User: The target is the lamin tail domain-containing protein from Shewanella, possibly just one domain of it.

Target sequence: MKLNPSISAIVWSLVSLYTVTAHAEVPTLFISEYLEGASNNKALELYNNTDSNLILDNYRIEIYFNGNTSAGATIKLSGTLAAGKTYVIAHSSASFADTADKTSGSLSFNGNDAVVLKNGDSILDSIGQIGSSDYWSNGSGTVSTQNMDLRRSATVTDIDPTDVFDPGAQWTDYSLDDFSDLGIYGADDGSNGDDGGDNPPSRNSAVMMPRLPLAVCKVMA

Starting minibinder sequence: MSTREELAKALEDFLGSEAVEDFLAALADGDTSPTEVKNAYQIFKNAFEDFVEFFQRILAKLQ

Folding the sequences together gives this model.
Amino acid sequence: MKLNPSISAIVWSLVSLYTVTAHAEVPTLFISEYLEGASNNKALELYNNTDSNLILDNYRIEIYFNGNTSAGATIKLSGTLAAGKTYVIAHSSASFADTADKTSGSLSFNGNDAVVLKNGDSILDSIGQIGSSDYWSNGSGTVSTQNMDLRRSATVTDIDPTDVFDPGAQWTDYSLDDFSDLGIYGADDGSNGDDGGDNPPSRNSAVMMPRLPLAVCKVMA
Amino acid sequence: MSTREELAKALEDFLGSEAVEDFLAALADGDTSPTEVKNAYQIFKNAFEDFVEFFQRILAKLQ
């Protein structure tokens, strides 16, 4: 029995649409910035793209140095990361280390090291290729894992750290030591959860925190 | 700071760095496992390569 060609074309079109949508899943926690600066100026920025707080106690960064197939460093995370907030990990000797959420002397990638973000046994994101000691770049060399700041160009991840890595597919290049955007991504504007000193709170947010008319003084005497 | 002072500071900072001190400590302690020594070496190797690149950028400015 032969299928009608028109029906076959419809089935293939639907399969194609389904597979495209399945591959476009929304990331949860991912690496939004990778800073491979001069000397010890190394950082990773993570972003919580969910609408929930994340408990980081089972999350870690693994670094596979120089083409090794076993992790040479493991940096365990901890605490709670609020929805829409960043989490910055810096080398302990970076010039900006005192502004990071976590520091580690093991954050020592220098361009040919694979970086993998995990939650328990699950791989959430990666940079580079485990088992390869190449410095990864796009074809023109303008986007590279060496000597620049890379910022995620779209809300996508790389959950396969073993296949060929092209940073040009997901990352936009910025200058060496450009750490001006660490802690800023998506909904996180870099503030520590305060509305800011000189801006009145948004009316939308004021619904959740009504102004109390009184506690401070005996205004109602 | 002069270029020569920048070169000297870069070298002093590297020689006093955690990467160098941890690798030396791993080598000195006979109870450190071979895996721990190799991991300390990888961190040291990366730090040394970064130091060389940084030092060369400063050196290129020497008149």

Model: All structures and changes in binding discussed here are computed predictions, not measurements.

User: What does p.Asn46Leu do to the binder?

Model: It is expected to reduce affinity. In the parent, the best design so far, Asn46 on helix 3 hydrogen-bonds to the target's Asn66, Asp113 and Ser108 backbone, while its own backbone bonds to Asn110. The mutant cannot be placed reliably on the target. Leucine is similar in size but has no polar side-chain atoms, so it probably leaves those partners unsatisfied.

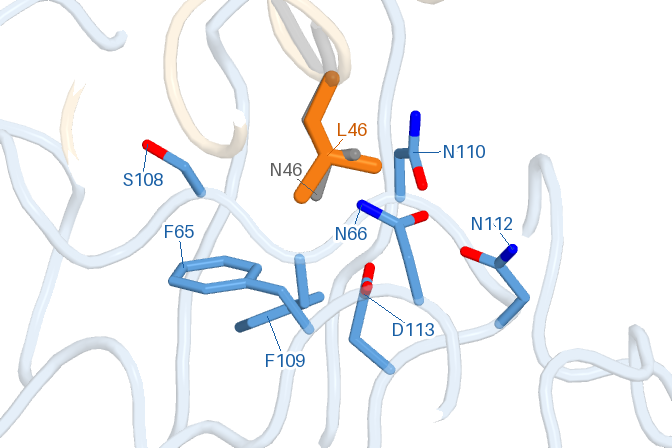
Binder mutation p.Asn46Leu overlaid on the parent's pose near target Asn66, Ser108 and Asp113, with the old side chain gray, the new one orange and target residues blue. Throughout, dashed lines are the polar contacts of just the one model drawn; the description keeps to bonds found in a majority of the models.

User: And p.Asn46Ser?

Model: Predicted affinity falls here too, and the binding mode is uncertain. Serine is polar, but its short hydroxyl side chain is unlikely to bridge the partners that the amide reaches. The parent keeps Asn46.

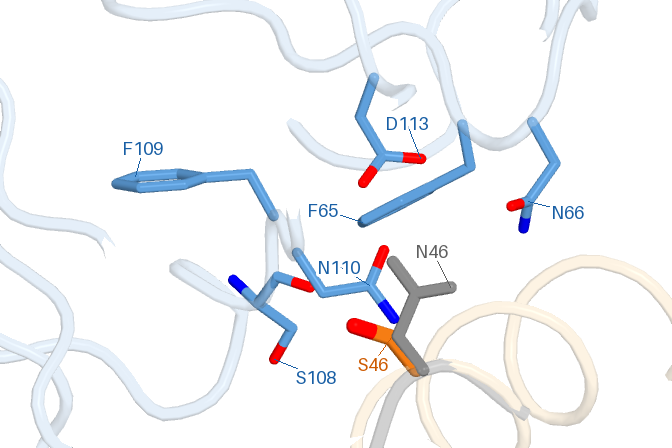
Mutation p.Asn46Ser overlaid on the parent's pose, near target Asn66, Ser108 and Asp113.

User: How does p.Glu53Asp fare?

Model: It scores below the parent in the predictions. Glu53, further along helix 3, hydrogen-bonds to the target loop residues Gln146 and Asn147. The mutant has no dependable pose, but since aspartate keeps the charge and is one carbon shorter, reach may be what it lacks.

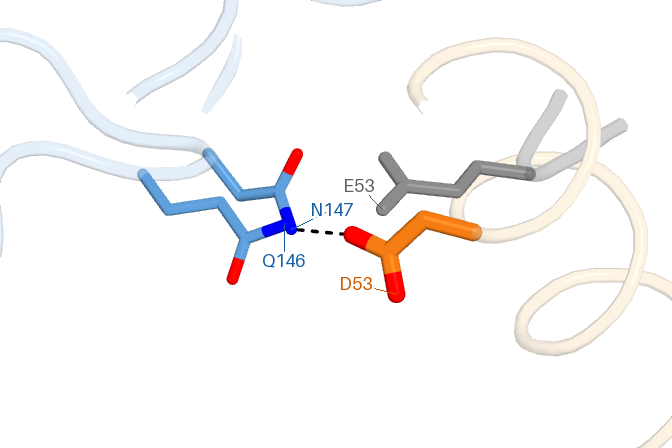
Mutation p.Glu53Asp beside target Gln146 and Asn147.

User: What about p.Gln42Met?

Model: Predicted affinity drops. The binder's Gln42 rests against the target's Phe65 and hydrogen-bonds to Asn66. Methionine could suit an aromatic neighbor but is a poor hydrogen-bond partner. With the mutant's placement in doubt, the need for a polar tip is only an inference.

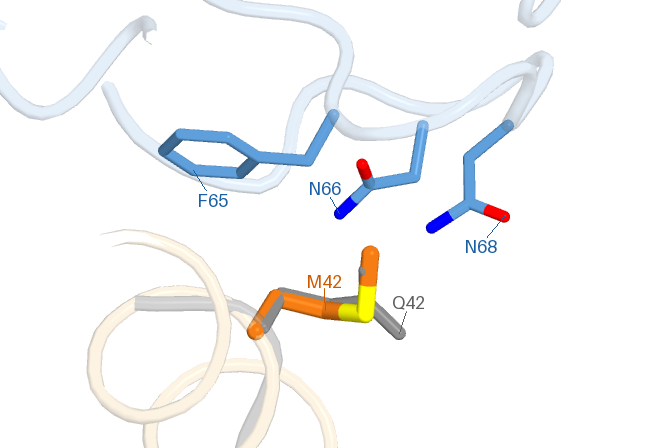
Mutation p.Gln42Met overlaid on the parent's pose, near target Phe65, Asn66 and Asn68.

User: What happens with p.Ala47Asp?

Model: This mutation is expected to enhance affinity. Ala47, on helix 3, makes no lasting contact, whereas aspartate hydrogen-bonds to the target's His91 and Ser108. The neighboring binder residue Asn46 also gains packing against Ser108. The carboxylate appears to recruit polar groups that a methyl cannot use, and this mutant becomes the parent.

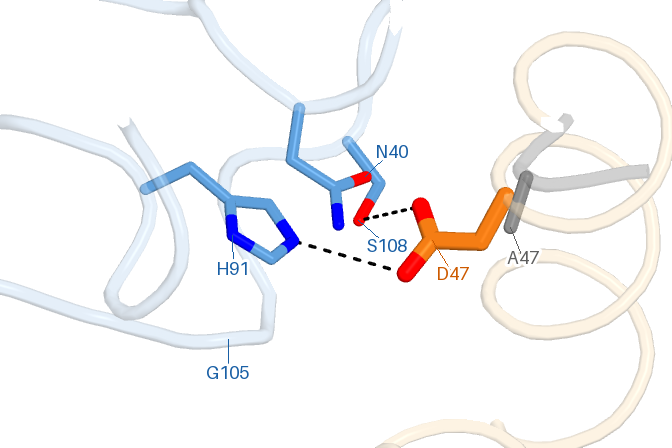
Mutation p.Ala47Asp with target His91 and Ser108.

User: And p.Arg57Tyr?

Model: Predicted affinity falls sharply, and no convincing pose emerges. In this parent, Arg57 on helix 3 only grazes the target's Ala38, Asn147 and Leu176, so its contacts do not explain so large a loss. A rigid ring may fit badly where a flexible, charged chain can adjust.

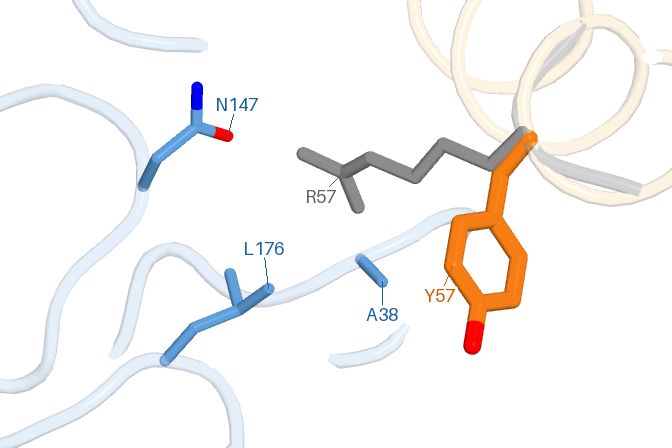
Mutation p.Arg57Tyr overlaid on the parent's pose, near target Ala38, Asn147 and Leu176.

User: What if p.Ile43Met, p.Asn46Thr, p.Glu53Gln and p.Phe54Tyr are combined?

Model: The mutant is predicted to score far below the parent, and its position on the target is unresolved. All four sites are on the binding face of helix 3. In the parent, Ile43 lies against the target's Phe65 and Ser106, Asn46 holds its polar network, Glu53 bonds to Asn147, and Phe54 rests on Ser39. Losing Asn46 is a plausible cause given the earlier mutants, but no single mutation can be blamed.

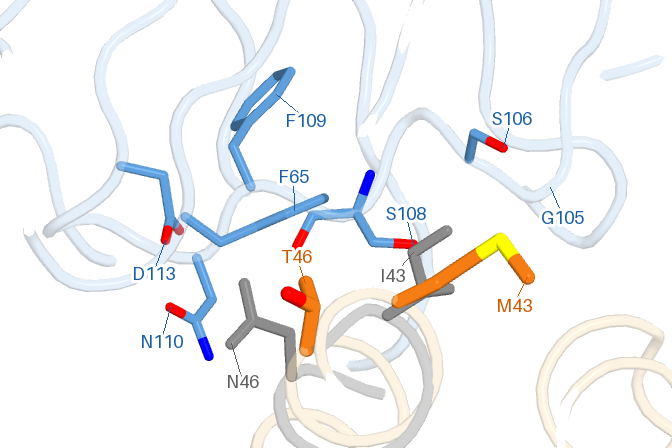
Mutations p.Asn46Thr and p.Ile43Met overlaid on the parent's pose, near target Phe65, Ser106, Ser108 and Asp113.

User: What does p.Ile43Val do on its own?

Model: It is expected to reduce affinity. Valine keeps isoleucine's branching and hydrophobicity but is one carbon smaller, so it may fill the space against the target's Phe65 and Ser106 less well. The modelled pose is too uncertain to confirm that, and Ile43 stays.

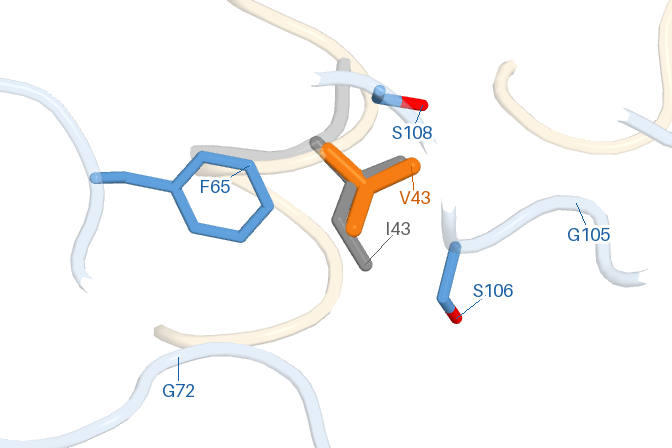
Mutation p.Ile43Val near target Phe65 and Ser106.

User: How about p.Asp50Ser?

Model: Predicted affinity rises substantially. Asp50, on helix 3, touches the target's Ser39 and forms a salt bridge with Lys42, but it also sits close to the negatively charged Glu36. Serine keeps the Ser39 contact and hydrogen-bonds to Lys42 without carrying a charge. Relief from repulsion seems to outweigh the lost salt bridge, and Ser50 is carried forward.

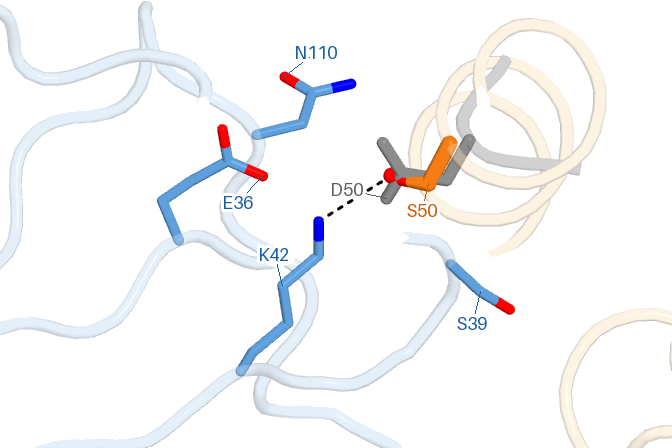
Mutation p.Asp50Ser with target Glu36, Ser39 and Lys42.

User: What is the effect of p.Gly16Asn?

Model: Predicted affinity is essentially unchanged. Position 16 is on the binder's helix 1, and neither glycine nor asparagine engages the target in a sustained way. The parent stays as it is.

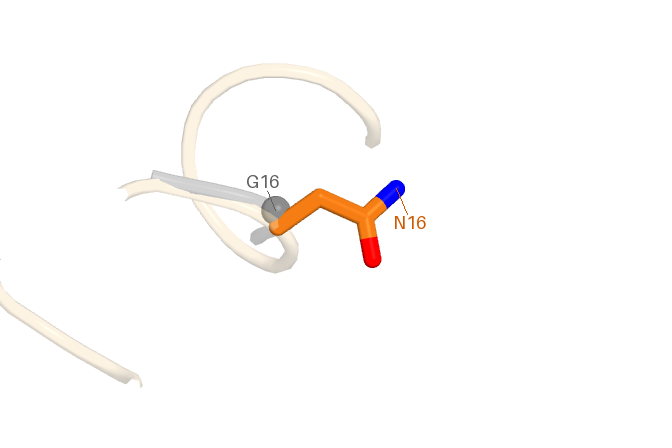
Mutation p.Gly16Asn, with no target residue near enough to be drawn.

User: And p.Ser50Thr?

Model: A large drop in affinity is predicted. Threonine still touches the target's Ser39, but the hydrogen bond to Lys42 is gone. Its extra methyl may crowd the site or turn the hydroxyl away, so being neutral and polar is apparently not enough.

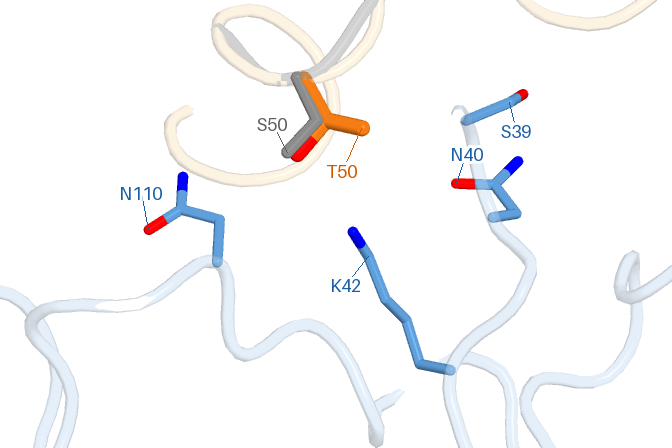
Mutation p.Ser50Thr near target Ser39 and Lys42, with the parent overlaid on the mutant's pose.

User: What does p.Glu53Ser do?

Model: It is expected to reduce affinity. The binder's Glu53 hydrogen-bonds to the target's Asn147, while serine makes no consistent contact. Together with the aspartate mutant, this suggests that the position needs a long side chain to span the gap.

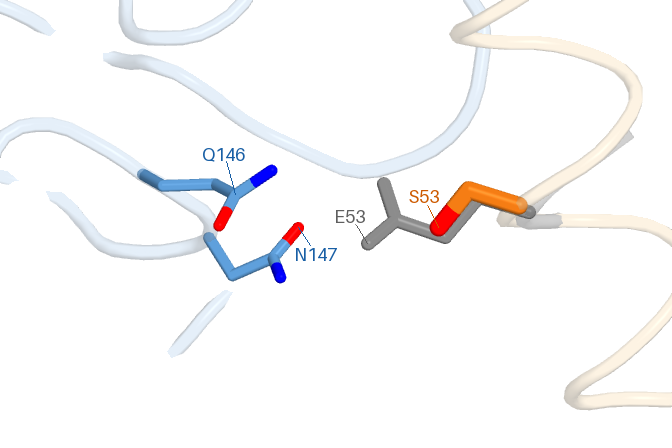
Mutation p.Glu53Ser beside target Gln146 and Asn147.

User: How does p.Gln42Asn compare with the parent?

Model: Its predicted affinity is lower. Asparagine still lies against the target's Phe65, but the shorter amide loses the hydrogen bond to Asn66 and finds no replacement. As with methionine, the likely shortcoming is packing without a polar bond.

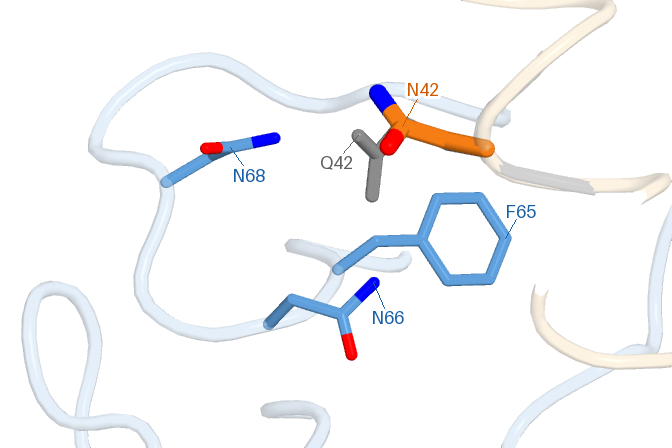
Mutation p.Gln42Asn near target Phe65, Asn66 and Asn68.

User: What about p.Pro34Ala, p.Gln42Asp, p.Phe54Glu and p.Lys61Arg together?

Model: This mutant scores above the parent in the predictions and replaces it, with all four mutations retained. Asp42 keeps the contact with the target's Phe65 and hydrogen-bonds to Asn68 in place of Asn66. It is as short as asparagine but does find a polar partner. Glu54 rests on the target's Ser39 as phenylalanine did. Positions 34 and 61, toward opposite ends of helix 3, have no stable target contact before or after. The new bond may help, but the gain belongs to the set as a whole.

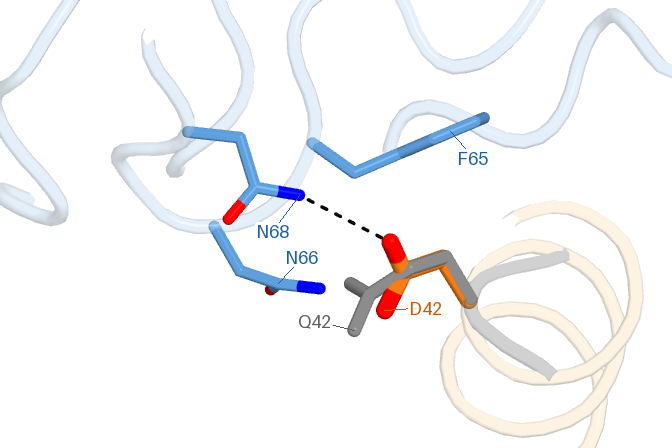
Mutation p.Gln42Asp with target Phe65, Asn66 and Asn68.

User: And the combination of p.Gly16Asn, p.Thr32Ser, p.Asp47Ser and p.Glu54Tyr?

Model: Predicted affinity falls. Ser47 only brushes the target's Ser108, giving up aspartate's hydrogen bonds to it and to His91, and the binder's Asn46 loses a bond to Asn110. Tyr54 adds packing on the target's Ala38 alongside Ser39. Position 16 and the loop position 32 remain out of steady contact. The lost hydrogen bonds may outweigh the added packing, though this mutant cannot separate the effects.

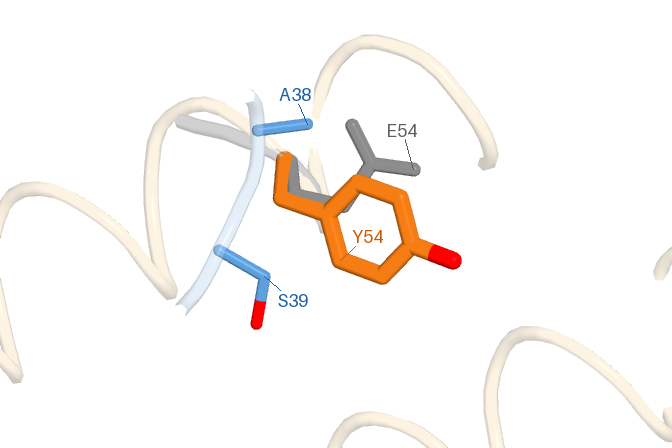
Mutation p.Glu54Tyr with target Ala38 and Ser39.

User: What happens with p.Lys45Gly?

Model: The mutation is expected to reduce affinity. The binder's Lys45 makes only a glancing contact with the target's Asn66, and glycine makes none, which hardly accounts for the result. Glycine tends to destabilize helices, so it may loosen helix 3 right beside Asn46.

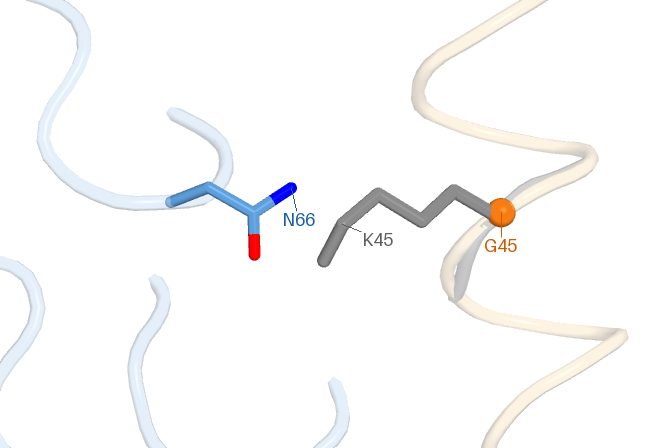
Mutation p.Lys45Gly near target Asn66.

User: What does p.Ser50Asp do in this parent?

Model: Predicted affinity falls steeply. Aspartate keeps the contact with the target's Ser39 and restores the salt bridge to Lys42, but again brings a negative charge close to Glu36. The binder's Asn46 also loses a hydrogen bond to Asn110. This reversal supports the inference that the salt bridge does not repay the nearby repulsion, and Ser50 stays.

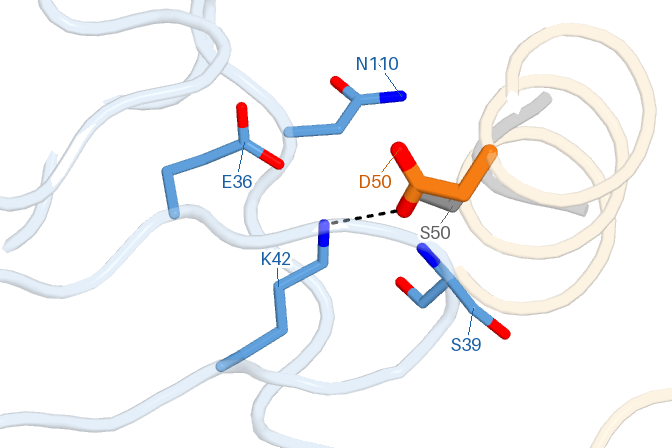
Mutation p.Ser50Asp with target Glu36, Ser39 and Lys42.

User: Which design is best overall?

Model: The best carries p.Pro34Ala, p.Gln42Asp, p.Ala47Asp, p.Asp50Ser, p.Phe54Glu and p.Lys61Arg. It is predicted to score far above the starting design, and its interface is modelled with confidence.

Final sequence: MSTREELAKALEDFLGSEAVEDFLAALADGDTSATEVKNAYDIFKNDFESFVEEFQRILARLQ

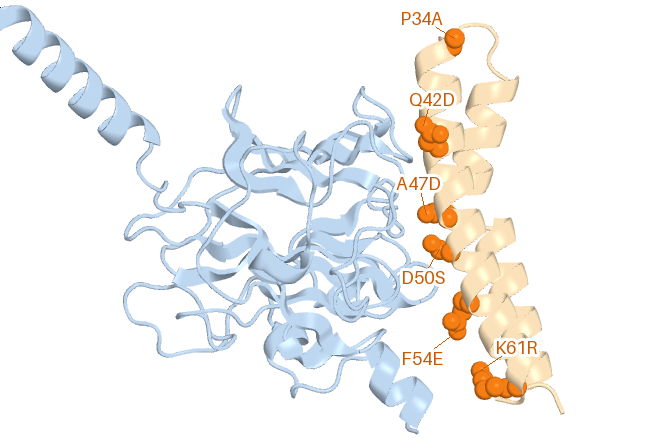
The final complex, with the target pale blue, the binder pale orange and side chains that differ from the start as orange spheres.

User: What does this target want from a binder?

Model: The predictions favor one helix presenting a largely polar face with closely fitted side chains. At its center is the binder's Asn46, whose hydrogen bonds reach the target's Asn66, Ser108, Asn110 and Asp113. Next to it, aspartate is favored at 47 to engage His91 and Ser108. Position 50 prefers a small, neutral serine that bonds to Lys42 without repelling Glu36.

Around the target's Phe65, the predictions favor isoleucine at binder position 43 and a residue at 42 that both packs and hydrogen-bonds, as glutamine does with Asn66 or aspartate with Asn68. Further along, the long Glu53 and Arg57 reach the target's Asn147, with Arg57 also lying against Leu176. Position 54 touches Ser39 with either phenylalanine or glutamate. The binder's Glu18, Asn39 and Glu49 contact the target's Ser92, Gly72 and Asn110 respectively, but their preferences are untested.

The predictions argue against replacing Asn46, shortening Ile43 or Glu53, and placing methionine or asparagine at 42, glycine at 45 or tyrosine at 57. At position 50, they strongly disfavor both threonine and aspartate, even though aspartate offers a salt bridge.